# Interface edits in a nanobody designed against Vibrio lactoylglutathione lyase

Target, lactoylglutathione lyase from Vibrio (possibly a single domain of it): MKNYFEHANISVVNPHNTIALILAALPSWHVRGQGNYVNERNETIEWYHVGDDTFYLAIDSQGAGHMPYWTERFTGLNHLGFAVDDLEATIERLKVAGFELDHYGAEHPHRKNAYFIDEHGIQVEFVEYLSPQISERNDYTM

Starting binder, a nanobody (VHH) of 114 residues: QVQLQESGGGLVQAGGSLRLSCAASGSSIINYFVGWYRQAPGKQREFVAISYEENSIDAGSVKGRFTISRDNAKNTVYLQMNSLEPEDTAVYYCNVFNAKTSYWGQGTQVTVSA

The predicted pose of the binder on its target:
């Protein structure tokens, strides 16, 4: 088995808002595990693994404040990206759940993408590839 | 607009069970998250359980004892509370929300005696 990107961990103030975004966008994903612990500041921290059998996003309640807007200068995670089968259906599910589309990505003949931002300013990208061929999916010349 | 009415609270002995109901009217709750929160005297309101579609999330303090459910056809949310402890004494609030909108009920008192 080759190496693969298994998960990211993000810290937020309100995990339930971020979980809501992910579950609305990704119907095959679910809360596969959860728990809590007491951190070094003596705070009870909630944690959640939201994903499928292989991949997941780890979300915990240790966050504070709000991420800078993604166009501002900062060092850190700019956004998370997910490949989806049907971008327009994904956007519709997110809108029904009350999230607003932030923007579309640049036009490309072999993919299309859209960005949503949760209440903490965490940006999430959804991409639909329009070709089954790897050379077209990964074409950087267009 | 969604309007919420809780019922099923009351006095119960430790170790007992209660089932809370929350009837929604005005609009369907099918595309919303549904949840229960509680507030004990002198404490901040805290999360108890949340459900969206087939997923549910519960607070560690009620782990394994409380179960949230919903019946979309009846537009109703439930909380089954088992193995109740005096620490569960609080006003329990039904919540229906999405990213933009949050609706709350008036609350129902649950009192657990030793």
């Amino acid at each position: 088995m080759k190496n693969y990107f298994e998960h990211a961990n993000i810290s937020v103030v309100n995990p339930h808002n971020t979980i809501a975004l992910i579950l609305a966008a990704l119907p095959s994903w679910h809360v596969r595990g959860q728990g809590n612990y007491v951190n070094e500041r003596n705070e009870t921290i909630e944690w959640y693994h939201v994903g499928d059998d292989t991949f997941y996003l780890a979300i915990d309640s240790q966050g504070a404040g709000h991420m800078p807007y993604w166009t501002e200068r900062f060092t850190g995670l700019n956004h998370l990206g997910f490949a989806v089968d049907d971008l327009e259906a994904t956007i519709e599910r997110l809108k029904v759940a009350g999230f607003e589309l932030d923007h579309y990505g640049a036009e490309h003949p072999h993919r299309k993408n859209a960005y949503f931002i949760d209440e903490h300013g965490i940006q999430v990208e959804f991409v639909e590839y329009l070709s089954p061929q790897i050379s077209e999916r990964n074409d950087y010349t267009m | 607009q969604v309007q919420l009415q809780e019922s099923g609270g009351g006095l119960v002995q430790a170790g007992g069970s209660l089932r809370l109901s929350c009837a929604a009217s005005g609009s369907s709750i099918i595309n919303y998250f549904v949840g229960w929160y509680r507030q004990a005297p002198g404490k901040q309101r805290e999360f108890v359980a949340i459900s969206y579609e087939e997923n549910s999330i519960d607070a560690g303090s009620v782990k394994g004892r409380f179960t949230i459910s919903r019946d979309n056809a009846k537009n109703t949310v439930y909380l089954q509370m088992n193995s109740l402890e005096p620490e569960d004494t609080a006003v329990y609030y039904c919540n229906v929300f999405n990213a933009k909108t949050s609706y709350w009920g008036q609350g129902t008192q649950v009192t657990v005696s030793a």

The site on the target comprised a helix bearing His16, Ile19, Ala20, Leu23 and Ala24, the strand residues His30, Val31, Gln34 and Tyr48, and a second helix that led through Val96 and Ala97 into a loop at Gly98, Phe99 and Glu100. In the starting design, the binder's CDR1 touched both helices, CDR2 lay against the first helix and the strands, and CDR3 met the end of the second helix and its loop.

All structures and binding effects described here were inferred by computation, and none was measured. Residues are numbered sequentially along each chain, without an antibody numbering scheme. Each candidate carried one edit and was compared with the current lead, the best design up to that point.

## CDR2 and CDR1 against the helices

The first candidate changed binder Tyr52 to Asn, replacing a CDR2 ring that rested on target Leu23. The edit was predicted to destabilize the complex greatly. No reliable binding pose emerged, but a short, polar amide was probably a poor substitute for a broad ring on this nonpolar surface.

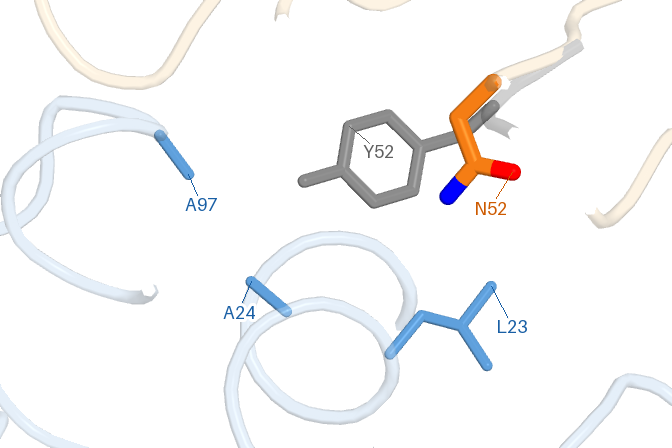
Binder Tyr52 to Asn, overlaid on the earlier pose near target Leu23, Ala24 and Ala97, with the old side chain in gray, the new one in orange and target residues in blue. Only one of the repeated predictions is pictured each time, with dashes for its possible hydrogen bonds; the text follows the consensus of the predictions, so the two can differ.

In CDR1, the edit of binder Asn31 to Phe altered a residue lying against target Val96. The candidate ranked about level with the current lead and was not adopted. The ring met the same valine and found no other partner, suggesting that extra hydrophobic bulk had little to offer here.

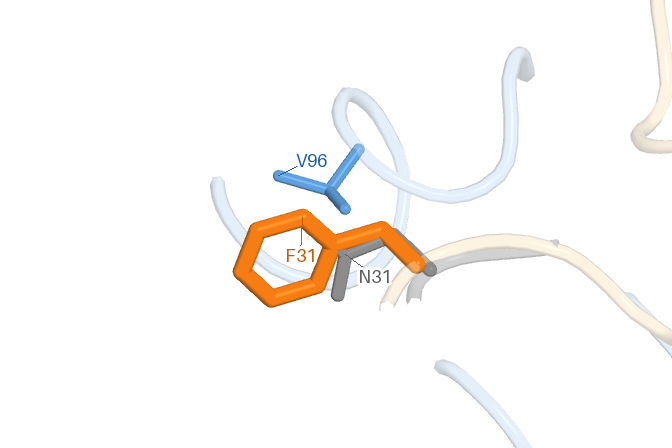
Binder Asn31 to Phe, beside target Val96.

## CDR3 at the junction of helix and loop

Binder Lys100 to Tyr replaced a side chain that lay along target Gly98 and Glu100 and formed a salt bridge with the latter. This was computed to be highly unfavorable. The candidate could not be placed with confidence, although loss of the charge pair was a likely cause.

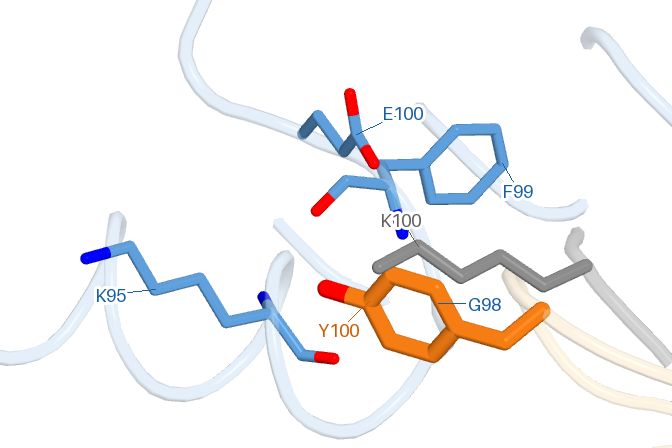
Binder Lys100 to Tyr, overlaid on the earlier pose with target Lys95, Gly98, Phe99 and Glu100.

Binder Asn98 to Phe enlarged a residue in contact with target Ala97. The calculation strongly disfavored it. Its binding geometry remained uncertain; the ring may have been too large for a spot where CDR3 ran close to the helix end.

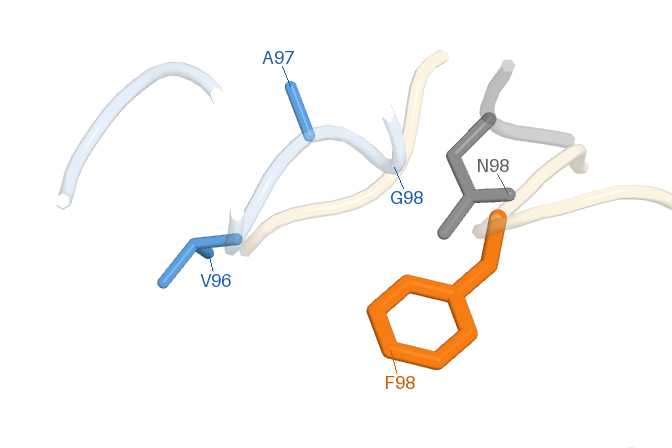
Binder Asn98 to Phe, overlaid on the earlier pose with target Val96, Ala97 and Gly98.

Binder Lys100 to Gly removed the side chain that touched target Gly98 and paired with Glu100. This candidate ranked worse, and it gave no dependable pose. Since both glycine and tyrosine fell short despite their very different sizes, the missing positive charge was the simplest shared explanation.

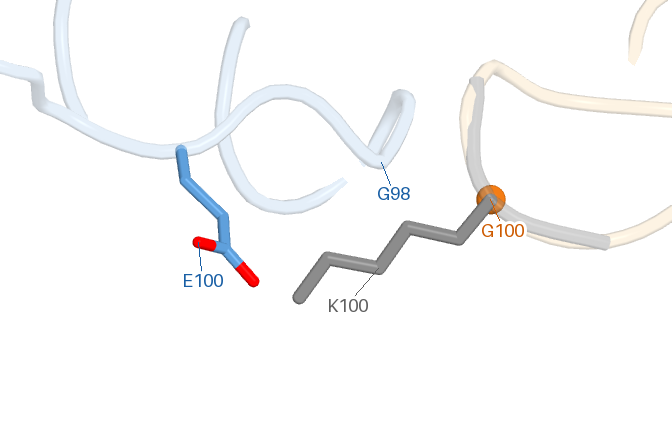
Binder Lys100 to Gly, with target Gly98 and Glu100.

Binder Ala99 to Met lengthened a residue that nestled against target Gly98 and Phe99 and shared a backbone-to-backbone hydrogen bond with Ala97. The edit was predicted to destabilize the complex. New contacts could not be assigned reliably, but such a bond brings two main chains close together and may have left little room for methionine.

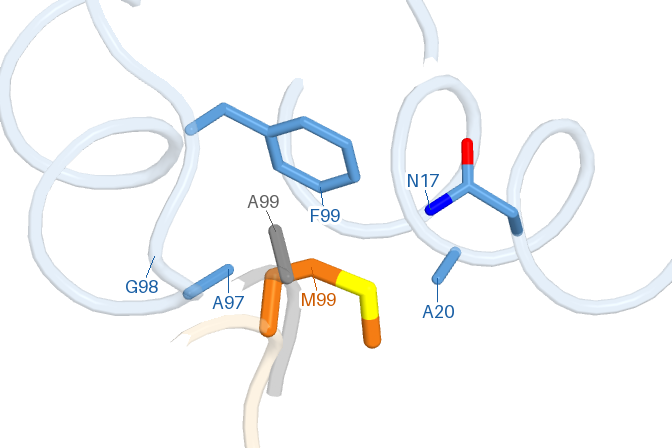
Binder Ala99 to Met, with target Asn17, Ala20, Ala97, Gly98 and Phe99.

Binder Ala99 to Tyr put an aromatic ring in place of the same methyl group, next to target Ala97, Gly98 and Phe99. It ranked far worse than the current lead, which was still the starting design. The pose was again uncertain, and a rigid ring was plausibly even harder to accommodate than flexible methionine.

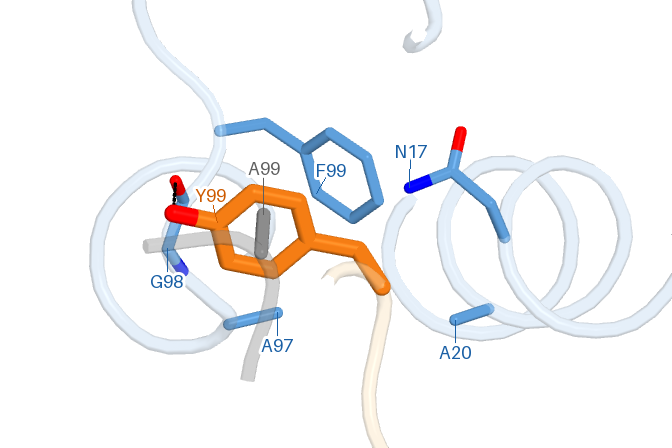
Binder Ala99 to Tyr, with target Asn17, Ala20, Ala97, Gly98 and Phe99.

## CDR2 across the first helix and the strands

Binder Glu53 to Arg reversed the charge of a residue that had no persistent contact with the target. The edit was computed to be favorable, and this candidate became the current lead. The arginine sat near target Arg93, a like charge that would ordinarily repel it, so the contacts did not explain the gain.

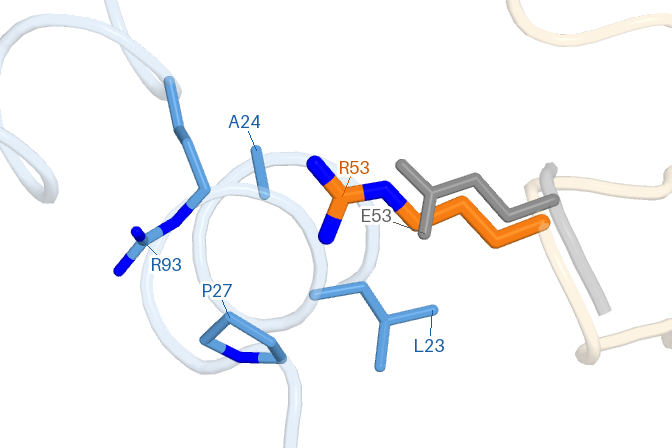
Binder Glu53 to Arg, with target Leu23, Ala24, Pro27 and Arg93.

Binder Asn55 to Gln added a methylene to a side chain that touched target Leu23 and His30 and hydrogen-bonded to the backbone of Val31. The calculation disfavored the change. Glutamine kept the His30 contact and the Val31 bond and added a bond to the backbone of target Trp29, but it lost Leu23. The extra bond may not have repaid the lost packing and the cost of ordering a longer side chain.

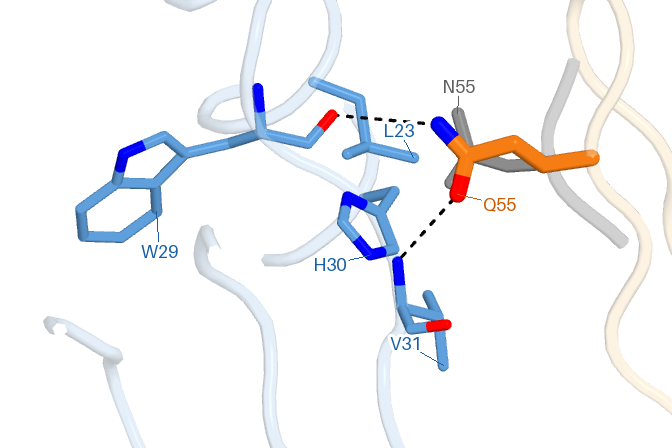
Binder Asn55 to Gln, with target Leu23, Trp29, His30 and Val31.

Binder Ile57 to Tyr replaced a branched side chain that, in the current lead, rested on target Val31 and Tyr48. It was predicted to stabilize the complex greatly and was carried forward together with Arg53. Tyrosine retained both contacts, reached target His16 and Ile19, and hydrogen-bonded to His16. A ring with a polar tip probably suited this largely hydrophobic patch bordered by a histidine.

Other binder residues adjusted as well. Phe33 gained target Leu23 while Tyr52 and Asn55 lost it, the hydrogen bond from Asn55 moved from the backbone of target Val31 to that of Trp29, and Asp58 gained a side-chain bond to target Gln34. These shifts may have contributed to the result.

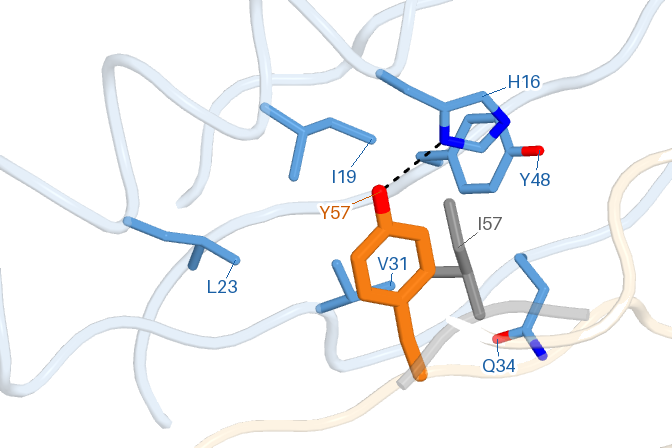
Binder Ile57 to Tyr, with target His16, Ile19, Leu23, Val31, Gln34 and Tyr48.

Binder Asp58 to Thr altered a residue that now hydrogen-bonded to target Gln34 through both its backbone and its side chain. The edit was computed to be roughly neutral, and aspartate stayed. Threonine preserved only the backbone bond, which suggested that the side-chain bond added little.

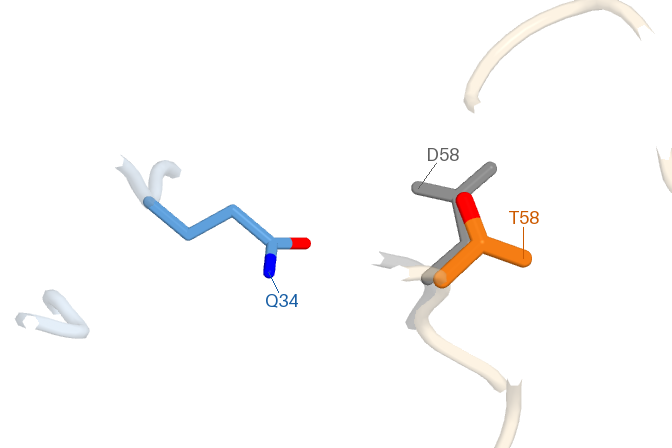
Binder Asp58 to Thr, beside target Gln34.

## The helix face and its flanking loop and strand

Binder Phe33 to Asp exchanged the CDR1 ring covering target Ala20 and Leu23 for a small acid. The candidate ranked far below the current lead. No trustworthy pose was obtained, but a carboxylate would be expected to pay heavily for shedding water against these nonpolar side chains.

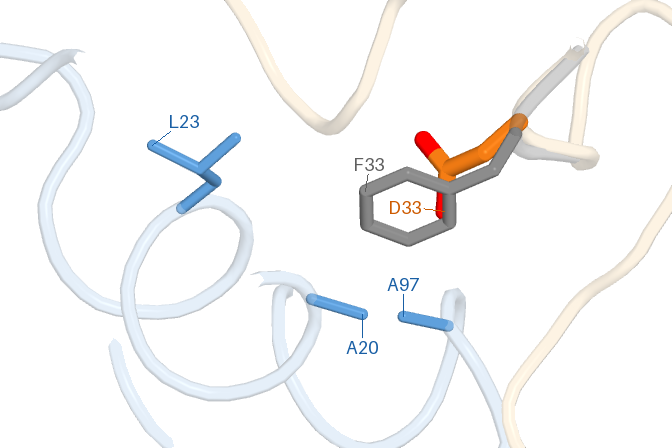
Binder Phe33 to Asp, overlaid on the earlier pose with target Ala20, Leu23 and Ala97.

Binder Ala99 to Ile introduced branching where alanine bonded to the backbone of target Ala97 and touched Gly98 and Phe99. This was strongly disfavored by the calculation, and the binder's placement was unresolved. Together with methionine and tyrosine, the result pointed to a tight limit on size at this position.

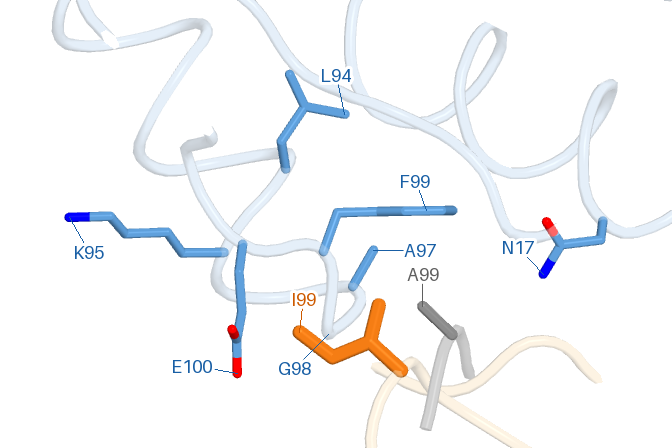
Binder Ala99 to Ile, overlaid on the earlier pose with target Asn17, Leu94, Lys95 and Ala97 through Glu100.

Binder Asp58 to Asn removed the charge, while keeping the shape, of the residue bonded to target Gln34. The ranking was essentially unchanged, and the edit was not kept. Only the backbone bond to Gln34 remained, and binder Tyr52 regained target Leu23. The negative charge appeared to be dispensable.

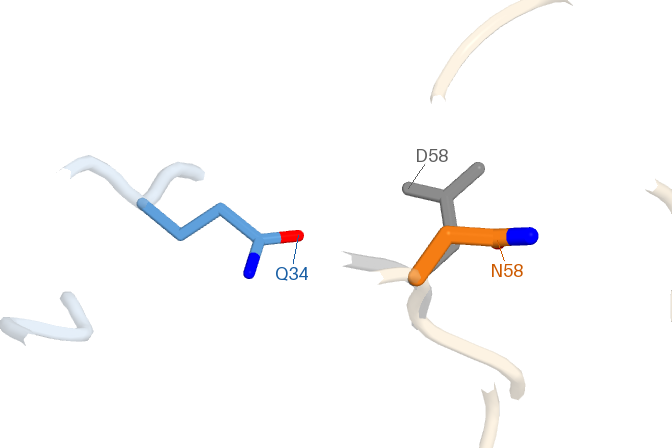
Binder Asp58 to Asn, beside target Gln34.

Binder Asp58 to His placed a larger, cyclic side chain at the same contact with target Gln34. The calculation showed no clear preference, so the current lead stood. The backbone bond persisted once more, which probably explained why such different side chains were tolerated.

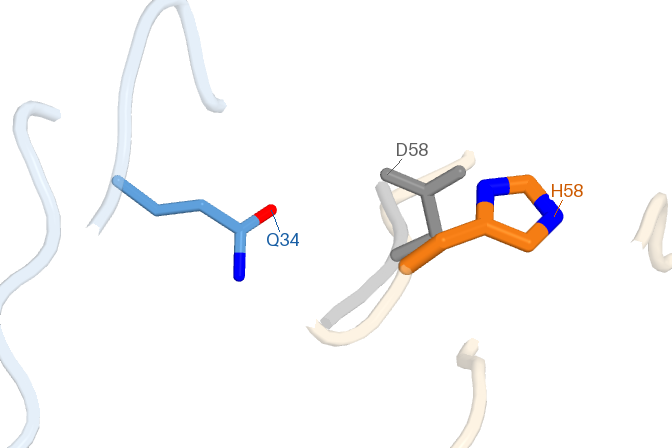
Binder Asp58 to His, beside target Gln34.

## Aromatic residues around target Ala20, Leu23 and Ala24

Binder Tyr52 to Thr shortened a residue that rested on target Ala24 in the current lead. A large destabilization of the complex was predicted. Threonine touched target Leu23 instead, while binder Phe33 lost Leu23 and binder Asp58 lost its side-chain bond to Gln34. As with asparagine, a small polar residue seemed unable to replace the ring, which may also have supported its neighbors.

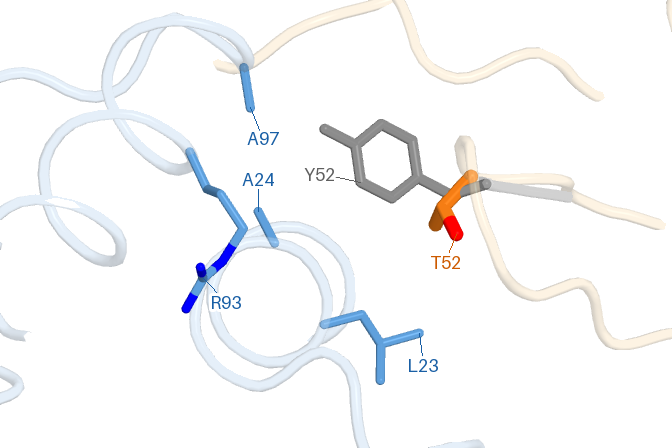
Binder Tyr52 to Thr, with target Leu23, Ala24, Arg93 and Ala97.

Binder Phe97 to Leu trimmed a CDR3 residue that only grazed target Ala20. The edit was computed to be highly unfavorable. Leucine made no lasting contact with the target, and target Leu23 lost binder Phe33 while gaining Tyr52. So light a direct contact hardly explained the size of the effect; Phe97 may instead have braced Phe33 or shaped CDR3.

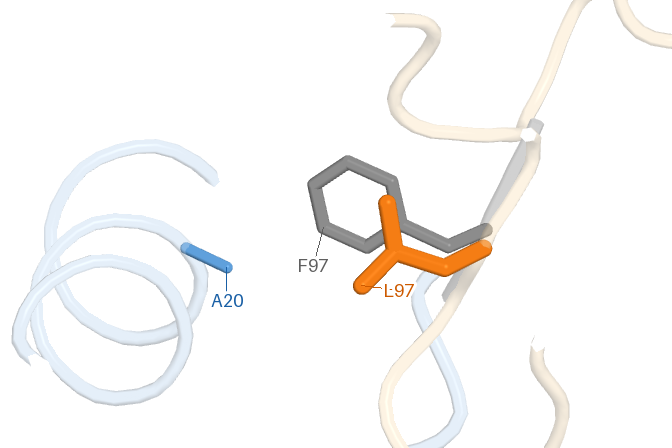
Binder Phe97 to Leu, near target Ala20.

Binder Phe33 to Trp enlarged the ring lying on target Ala20 and Leu23. This candidate ranked much worse. Tryptophan kept both contacts and added target Ile19, and binder Asn55 regained Leu23. However, Asn55 lost its bond to target Trp29, binder Asp58 lost its side-chain bond to Gln34, and binder Asn98 parted from target Ala97. The larger ring probably gained local packing at the expense of the wider fit.

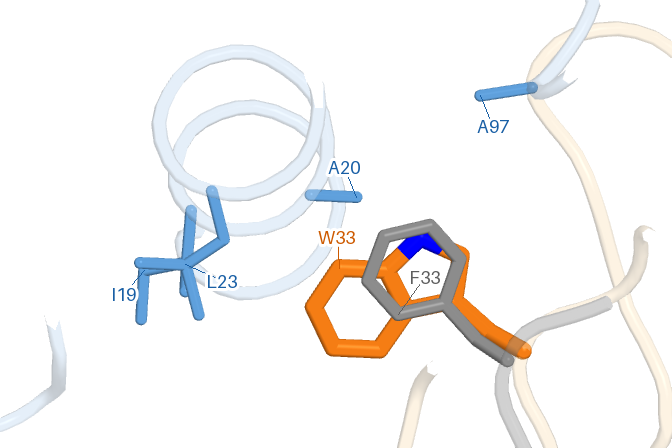
Binder Phe33 to Trp, with target Ile19, Ala20, Leu23 and Ala97.

## The interface as a whole

The best design combined Glu53 to Arg with Ile57 to Tyr. It ranked far better than the starting design, and its interface was predicted with confidence.

Final sequence: QVQLQESGGGLVQAGGSLRLSCAASGSSIINYFVGWYRQAPGKQREFVAISYRENSYDAGSVKGRFTISRDNAKNTVYLQMNSLEPEDTAVYYCNVFNAKTSYWGQGTQVTVSA

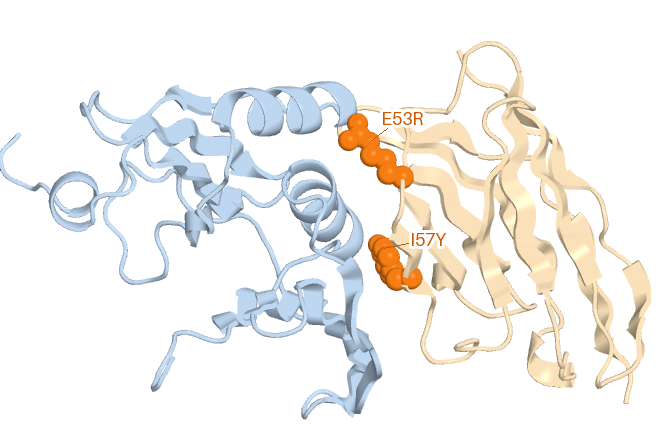
The final complex, with the target in pale blue, the binder in pale orange, and binder Arg53 and Tyr57 as orange spheres.

Against this target, the predictions favored a binder that covered the first helix with well-fitted aromatic side chains: Tyr57 between target His16 and the strands, Phe33 over Ala20 and Leu23, and Tyr52 at Ala24, with binder Phe97 as a probable support. In CDR3, they favored a compact Asn98, a small Ala99 bonded to the target backbone, and a positive Lys100 opposite target Glu100. In CDR2, asparagine was preferred to glutamine at position 55, and arginine to glutamate at position 53, the latter for unclear reasons. Binder positions 31 and 58 tolerated the replacements tried, while Phe47 and Ile50, both against target His16, went untested.

The predictions argued against adding bulk at binder positions 33, 98 and 99, removing the rings at 33, 52 and 97, and giving up the charge at 100. An added local contact was not enough to make an edit favorable when it unsettled the surrounding fit.